Interviewer: What is the target?

Designer: The signal recognition particle 9 kDa protein from Heterotrichida, possibly just one domain of it. Our binder is a nanobody, numbered sequentially along its chain.

Interviewer: The target reads: MVKFRDWDEFSIKGWELATNNPESTRWLLKWNSHRGEFKVKVTSAKQTYTYSLSNFEAEFNKVKQFSLTMTRLLSHSEESKKTKKKQRSRQ

The starting nanobody reads: QVQLQESGGGLVQAGGSLRLSCAASGNISSIALMGWYRQAPGKEREFVAGILNDVSAYADSVKGRFTISRDNAKNTVYLQMNSLKPEDTAVYYCAADDSDYGEVYWGQGTQVTVSS

Folding the sequences together gives this model.
């Protein structure tokens, strides 16, 4: 697991994982109540990258943009795009 | 509606250098993240380098030998490739992420061949 202190560096490495291995890459935003912090995590196979948000309000827009980018990259195939649309429509 | 045009590929001897260029045109105002990928014959496409704002990152296999840079005035991203090895032989693709429009754009690729 690699912890990044720079958001832009984390974003580029996340982009690397998502484009190289879109079917095996997953990402999430996690709240840790014990430490009072949010973390963004990208994982693929044995590679895991993390970034801890120091201030969620100040960093919200960059997390939002990252989530949009990950969604696009992870739905690269036509079949994957169709499946994700159906799942979103049902909710 | 973004077009990416790669150039600068060619044949070079091992130990040599090449500089690839990727010019972006069209509705490029929201292009932030750009990068380079490569695909060797019979292998999967792999990440080479990326640049976002003033921050760059590299695949381990090219770190210290390749440098990605960006000229915002020309809307062009460069890949300076030094100390080239035969295993760097591949088609190199430029990619750009337009986060405002939800699109990822790819160029058609430029061939780099490194002879021993």
């Amino acid at each position: 697991m690699v912890k990044f202190r720079d958001w832009d560096e984390f974003s580029i490495k996340g982009w690397e994982l998502a484009t190289n291995n879109p079917e095996s890459t997953r990402w999430l935003l996690k709240w840790n109540s014990h430490r009072g912090e949010f973390k963004v995590k990208v994982t693929s196979a044995k590679q895991t990258y993390t970034y801890s948000l120091s201030n969620f309000e100040a960093e919200f827009n960059k997390v939002k943009q990252f989530s949009l980018t990950m969604t696009r990259l992870l739905s690269h195939s036509e079949e994957s795009k169709k499946t994700k649309k159906k799942q979103r429509s049902r909710q | 509606q973004v077009q990416l045009q790669e150039s600068g590929g060619g044949l070079v001897q091992a130990g040599g250098s090449l500089r690839l260029s990727c010019a972006a045109s069209g509705n490029i105002s929201s292009i932030a993240l750009m990068g380079w990928y490569r695909q060797a014959p019979g292998k999967e496409r792999e990440f080479v380098a990326g640049i976002l704002n003033d921050v760059s990152a590299y695949a381990d296999s090219v770190k210290g030998r390749f440098t990605i840079s960006r000229d915002n005035a020309k809307n062009t991203v460069y890949l300076q490739m030094n100390s080239l090895k035969p295993e760097d032989t591949a088609v190199y693709y430029c990619a750009a992420d337009d986060s405002d429009y939800g699109e990822v754009y790819w160029g058609q690729g430029t061939q780099v061949t490194v002879s021993s």

Where is the site?

Designer: On a mostly helical surface that combines an early and a later stretch of the target's chain. Every structure and binding effect here is computed, and none is measured. The starting nanobody, our initial template, has no reliable pose.

Interviewer: The first trial puts aspartate in place of Asn53, lysine in place of Tyr101 and threonine in place of Gly102. What happens?

Designer: It underperforms in silico. Neither version docks convincingly, so contacts cannot explain why.

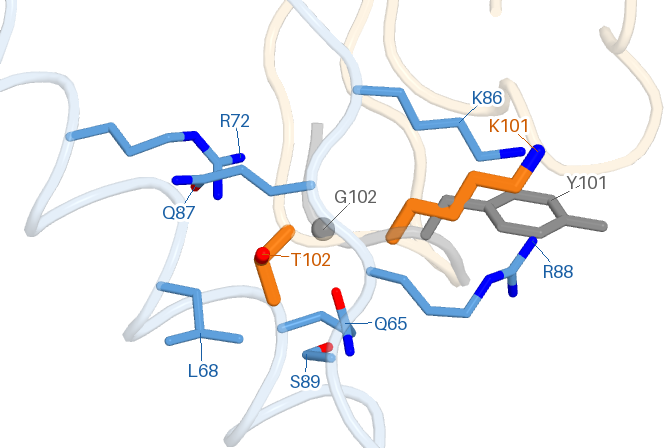
The swaps to Lys101 and Thr102, superimposed near target Gln65, Leu68 and Arg72, with old side chains gray, new ones orange and the target blue. Each close-up shows one of several predicted models, with close polar atoms joined by dashes; the text follows the consensus of the predictions, so the two can differ.

Interviewer: Phenylalanine in place of Leu33, lysine in place of Asn53 and valine in place of Ala95?

Designer: Computed to be unfavorable. These swaps span all three binding loops, but the pose remains uncertain.

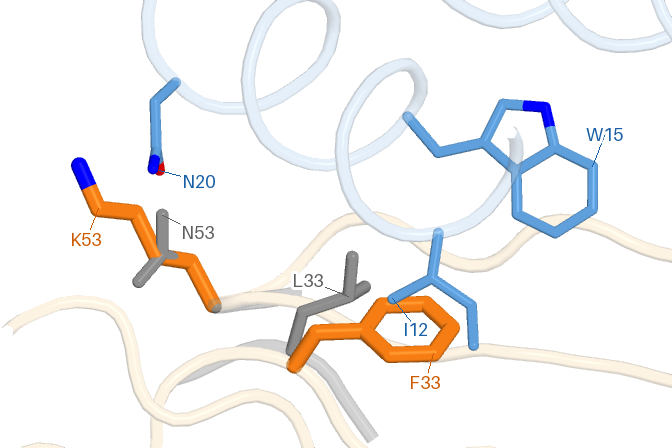
The swaps to Phe33 and Lys53, superimposed near target Ile12, Trp15 and Asn20.

Interviewer: Glycine in place of Asn53?

Designer: Removing that CDR2 side chain is predicted to weaken binding, again without a trustworthy structure. The starting design stays.

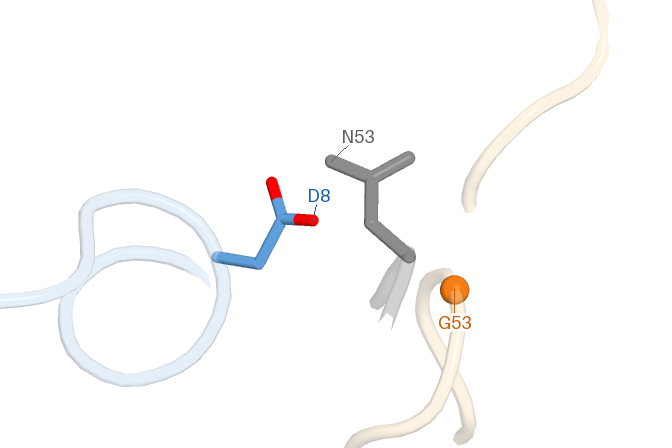
The swap to Gly53 beside target Asp8.

Interviewer: Serine in place of Val55, leucine in place of Asp97 and glutamate in place of Asp100?

Designer: This outperforms in silico and becomes the template. A credible pose appears, with Ser55 in CDR2 hydrogen-bonding to the target's Asp6 and resting against Asp8. In CDR3, Leu97 lies against the target's Trp15, Thr69 and Leu73, while Glu100 makes a backbone hydrogen bond with Arg72. Leucine plausibly suits that greasy patch better than charged aspartate, though no swap is isolated.

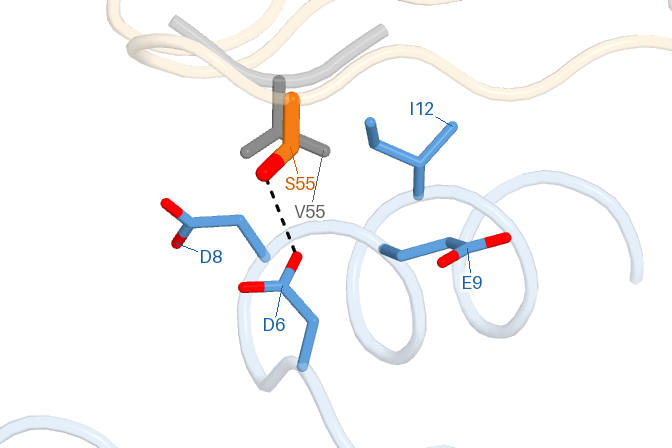
The swap to Ser55 near target Asp6, Asp8, Glu9 and Ile12.

Interviewer: Tyrosine in place of Ile51, tyrosine in place of Asn53 and histidine in place of Ser99?

Designer: Predicted to be severely damaging. In the template, Ile51 grazes the target's Ile12, Asn53 hydrogen-bonds to Asp8 and Ser99 has a backbone bond with Gln65. The variant has no dependable pose, perhaps because the rings need too much room.

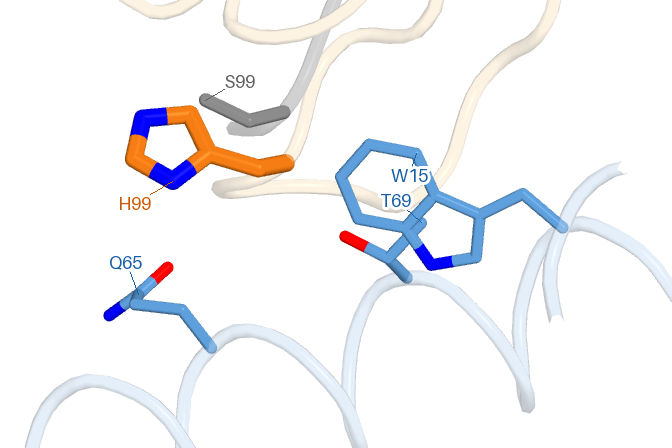
The swap to His99 near target Trp15, Gln65 and Thr69.

Interviewer: Isoleucine in place of Leu33?

Designer: It is predicted to be highly advantageous, giving a new template. Both residues press from CDR1 against the target's Ile12 and Trp15. In the framework, Tyr37 trades a hydrogen bond to the target's Thr19 for contact with Trp15, and Trp106 settles against Thr19. Isoleucine branches closer to the backbone, which may seat the surrounding surface better.

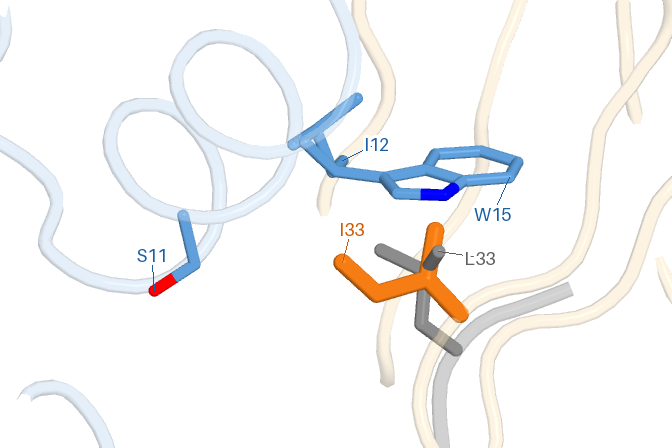
The swap to Ile33 beside target Ser11, Ile12 and Trp15.

Interviewer: Isoleucine in place of Ala95, tryptophan in place of Tyr101 and asparagine in place of Gly102?

Designer: Binding is predicted to weaken sharply. Ala95 sits against the target's Trp15, and positions 101 and 102 form backbone hydrogen bonds with His76. With all three enlarged, the pose becomes unreliable, possibly through crowding.

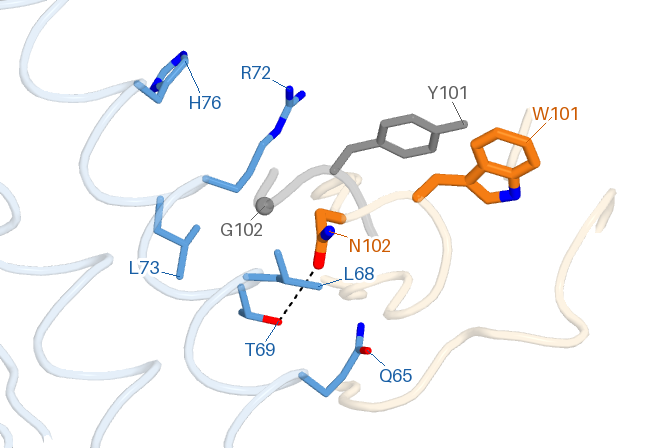
The swaps to Trp101 and Asn102 near target Arg72, Leu73 and His76.

Interviewer: Histidine in place of Ser55, glutamine in place of Ser99 and leucine in place of Tyr101?

Designer: The set is computed to be unfavorable. His55 adds a hydrogen bond to the target's Asp8, and Leu101 keeps the backbone bond with His76. Gln99 still touches the target's Gln65 but loses the backbone bond there. An extra bond in one place guarantees no overall gain.

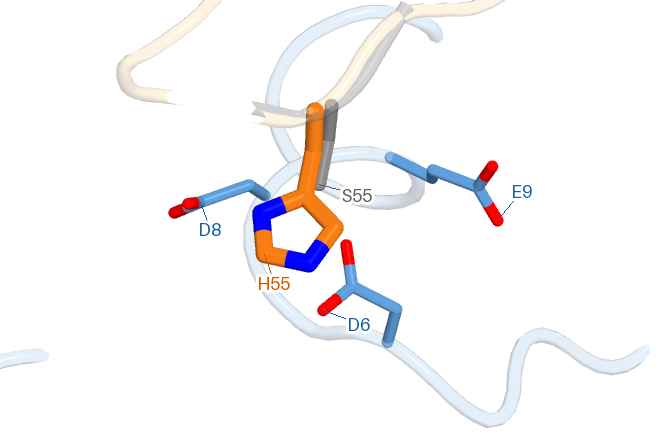
The swap to His55 near target Asp6, Asp8 and Glu9.

Interviewer: Glycine in place of Ser99?

Designer: It underperforms in silico. The backbone bonds with the target's Gln65 and Thr69 persist, so contacts offer no explanation. Glycine may leave CDR3 too flexible.

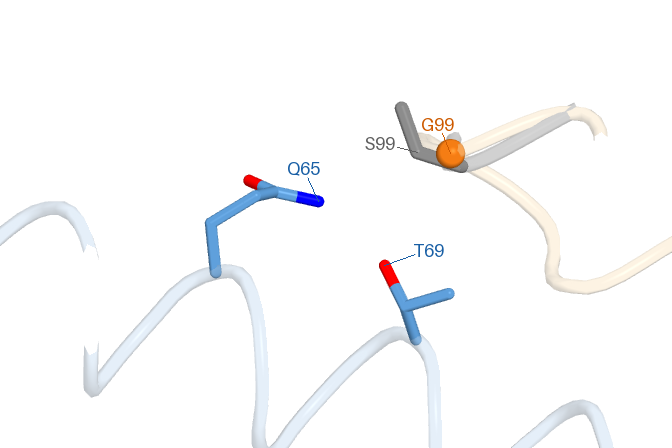
The swap to Gly99 beside target Gln65 and Thr69.

Interviewer: Leucine in place of Gly35, isoleucine in place of Leu52 and phenylalanine in place of Leu97?

Designer: Computed to be strongly unfavorable. Leu35 loses glycine's light touch on the target's Trp15, Ile52 now reaches that ring, and Phe97 keeps leucine's partners. The nanobody shifts, gaining hydrogen bonds elsewhere but pulling Ile33 off the target's Ile12 and Tyr37 off Trp15. Added bulk may disturb the hydrophobic fit.

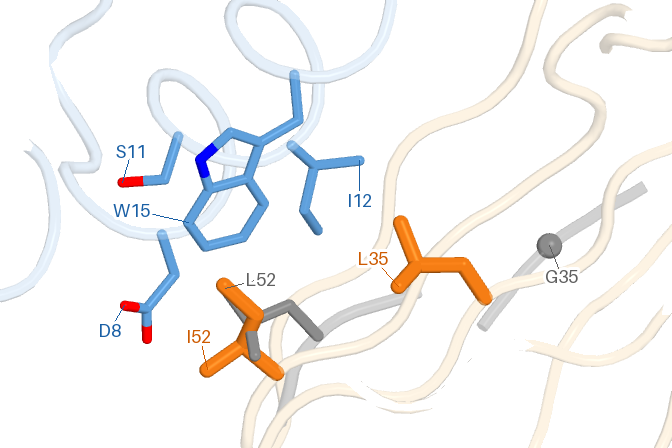
The swaps to Leu35 and Ile52 near target Asp8, Ile12 and Trp15.

Interviewer: Serine in place of Asn53, glycine in place of Ser99 and arginine in place of Tyr101?

Designer: These are predicted to weaken binding. The shorter Ser53 loses the hydrogen bond to the target's Asp8, and Gly99, already unfavorable alone, loses its bond with Gln65. Arg101 retains the backbone bond with the target's His76.

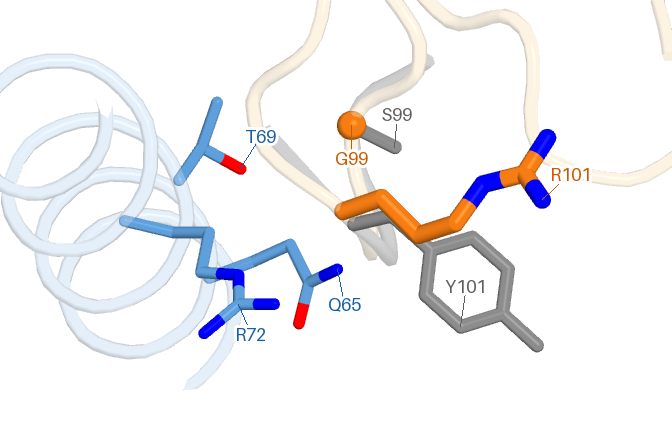
The swaps to Gly99 and Arg101 near target Gln65, Thr69 and Arg72.

Interviewer: Leucine in place of Ile33, arginine in place of Gly50 and glutamate in place of Ser99?

Designer: This underperforms heavily in silico, with no convincing pose. It undoes the helpful swap at 33, and puts a long charged side chain where Gly50 skims the target's hydrophobic Ile12. Either could contribute, as could Glu99.

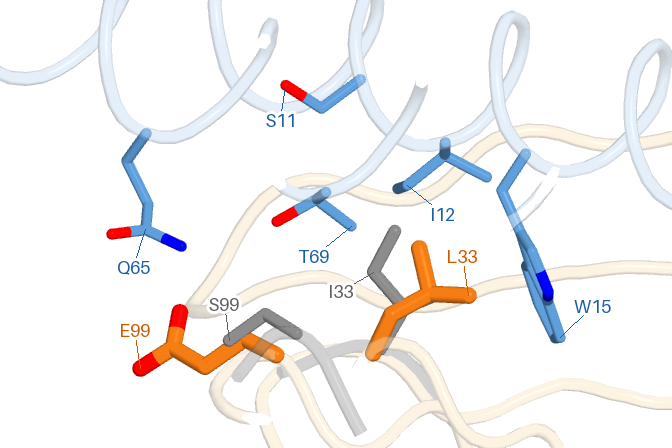
The swaps to Leu33 and Glu99, superimposed near target Ile12, Trp15, Gln65 and Thr69.

Interviewer: Serine in place of Asn53, proline in place of Ala95 and alanine in place of Gly102?

Designer: Predicted to be very damaging. Ser53 again loses the bond to the target's Asp8, while Pro95 still meets Trp15. Ala102 leans on the target's Arg72 instead of bonding with His76, so the loop may need a shape that glycine allows.

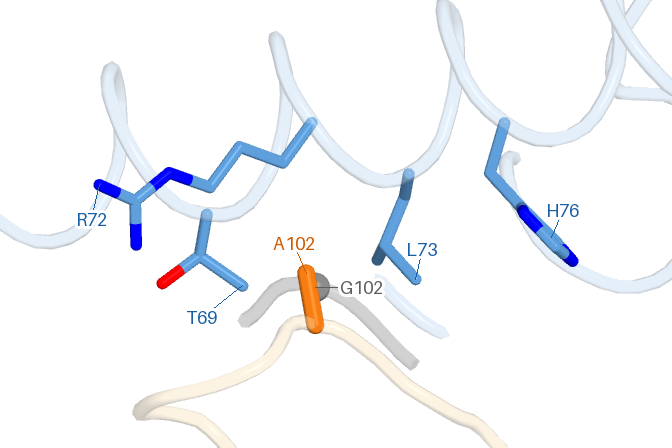
The swap to Ala102 near target Arg72, Leu73 and His76.

Interviewer: Phenylalanine in place of Ile51, proline in place of Ser56 and glycine in place of Ser99?

Designer: The combination is computed to be highly unfavorable, and the pose turns uncertain. Ile51 and Ser56 only brush the target, near Ile12, so their replacements may distort CDR2 itself, on top of the cost of Gly99.

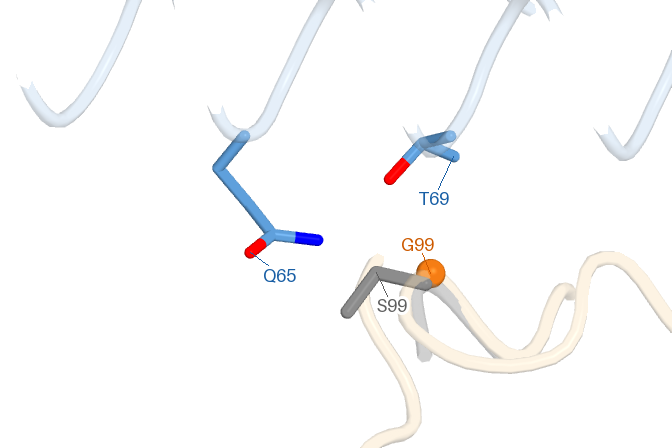
The swap to Gly99, superimposed near target Gln65 and Thr69.

Interviewer: Asparagine in place of Leu52, aspartate in place of Glu100 and arginine in place of Tyr101?

Designer: They underperform in silico, so the Ile33 template stays. Asn52 gains a hydrogen bond to the target's Asp8, but puts a polar group against Ile12, and Asn53 stops packing against Asp8. Asp100 keeps the backbone bond with the target's Arg72, whereas Arg101 loses that with His76.

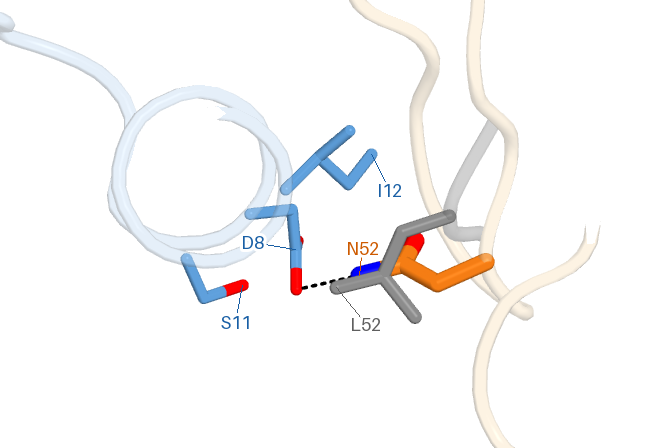
The swap to Asn52 near target Asp8, Ser11 and Ile12.

Interviewer: Threonine in place of Ser56, arginine in place of Tyr101 and threonine in place of Val104?

Designer: This is predicted to strengthen binding and becomes the template. Where Val104 hardly reaches the target, the similarly sized Thr104 hydrogen-bonds to its Trp15 and Thr19 and nestles against Trp15. Gly102 gains a backbone-to-backbone bond with the target's Leu73, though Asn53 packs less against Asp8. Thr56 and Arg101 make only glancing contact, so the hydroxyl at 104 is a plausible cause, but it is not tested alone.

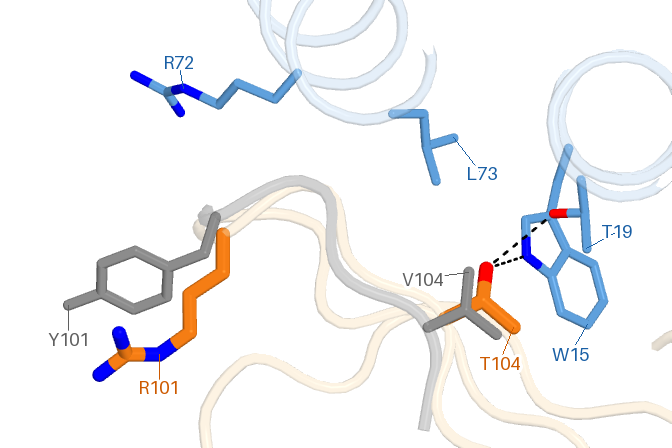
The swaps to Arg101 and Thr104 near target Trp15, Thr19, Arg72 and Leu73.

Interviewer: Proline in place of Gly50?

Designer: It is predicted to be severely damaging. Proline makes fuller contact with the target's Ile12 and reaches Trp15, but framework Tyr37 leaves Trp15 and Asn20, and Arg45 loses a backbone bond with Asn20. The ring may prop the surfaces apart.

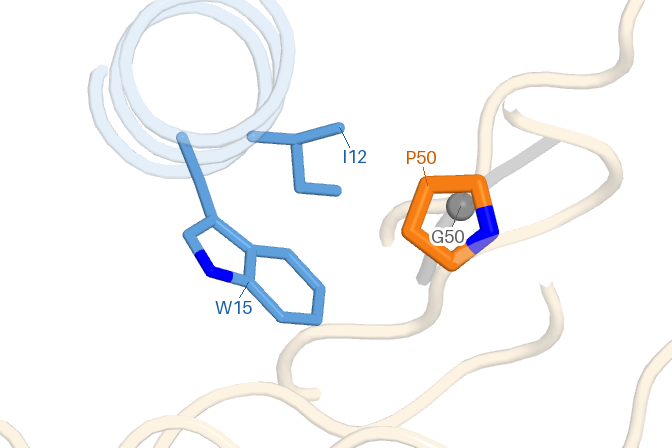
The swap to Pro50 beside target Ile12 and Trp15.

Interviewer: Leucine in place of Ser55?

Designer: Computed to be strongly unfavorable. Leucine cannot make serine's hydrogen bond to the target's Asp6, and lies against Glu9, Ile12 and Lys13 in a different pose. That suggests the polar contact helps position the nanobody.

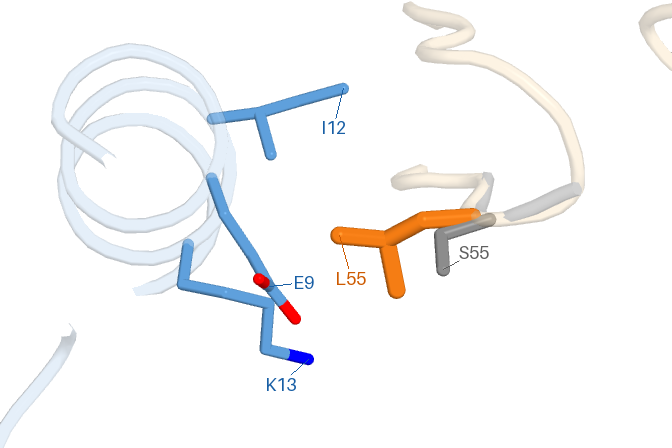
The swap to Leu55, superimposed near target Glu9, Ile12 and Lys13.

Interviewer: Aspartate in place of Ala57, asparagine in place of Ser99 and leucine in place of Glu103?

Designer: Binding is predicted to weaken greatly. Asp57 forms a salt bridge with the target's Lys13, but gives up alanine's contact with Ile12 and approaches the like-charged Glu16. Asn99 adds a bond to the target's Thr69, and Leu103 stays against His76. Tyr37 and Arg45 both lose the target's Asn20. These losses and the likely repulsion may outweigh the new bonds.

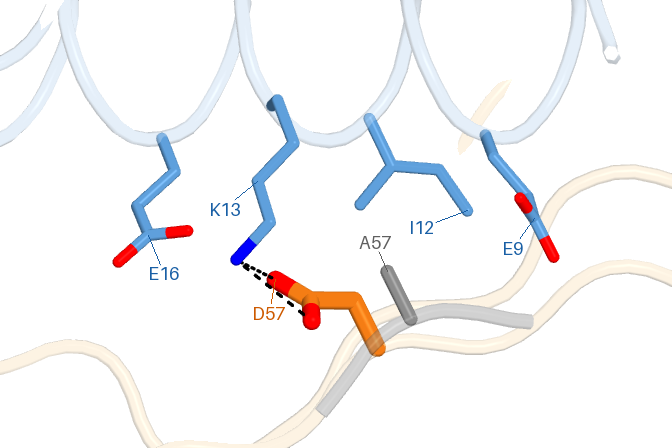
The swap to Asp57 near target Ile12, Lys13 and Glu16.

Interviewer: Which design is best overall?

Designer: The template carrying Ile33, Ser55, Thr56, Leu97, Glu100, Arg101 and Thr104. It far outperforms the start in silico, with a confidently predicted interface.

Its sequence is: QVQLQESGGGLVQAGGSLRLSCAASGNISSIAIMGWYRQAPGKEREFVAGILNDSTAYADSVKGRFTISRDNAKNTVYLQMNSLKPEDTAVYYCAALDSERGETYWGQGTQVTVSS

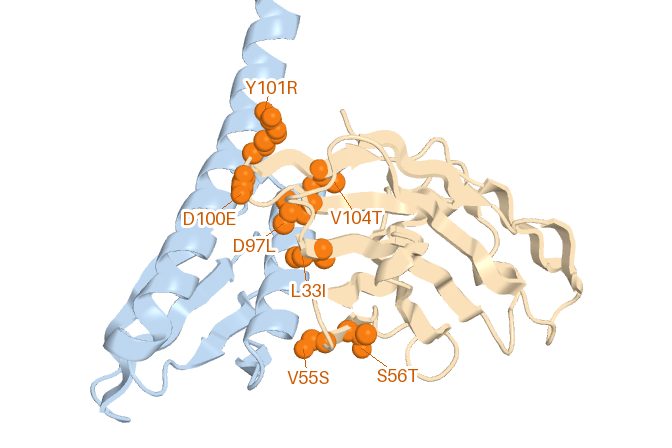
The final complex, with the target pale blue, the binder pale orange and side chains that differ from the start as orange spheres.

Interviewer: What does this target want from a binder?

Designer: The predictions favor a close hydrophobic fit around the target's Ile12, Trp15 and Leu73, supplied by the binder's Ile33, Phe47, Leu52 and Leu97, with small residues at 50, 57 and 95. Framework Tyr37, Arg45 and Trp106 cover the target's Thr19 and Asn20.

Around that core, they favor compact hydrogen-bonding side chains: Ser55 for the target's Asp6, Asn53 for Asp8, and Thr104 for Trp15 and Thr19. CDR3 does best with Ser99 and Gly102, making backbone bonds along the target's helix from Thr69 to His76.

Single swaps argue against leucine at 33 or 55, proline at 50 and glycine at 99. More tentatively, the predictions disfavor extra bulk near the target's Trp15 and negative charge beside its Glu16.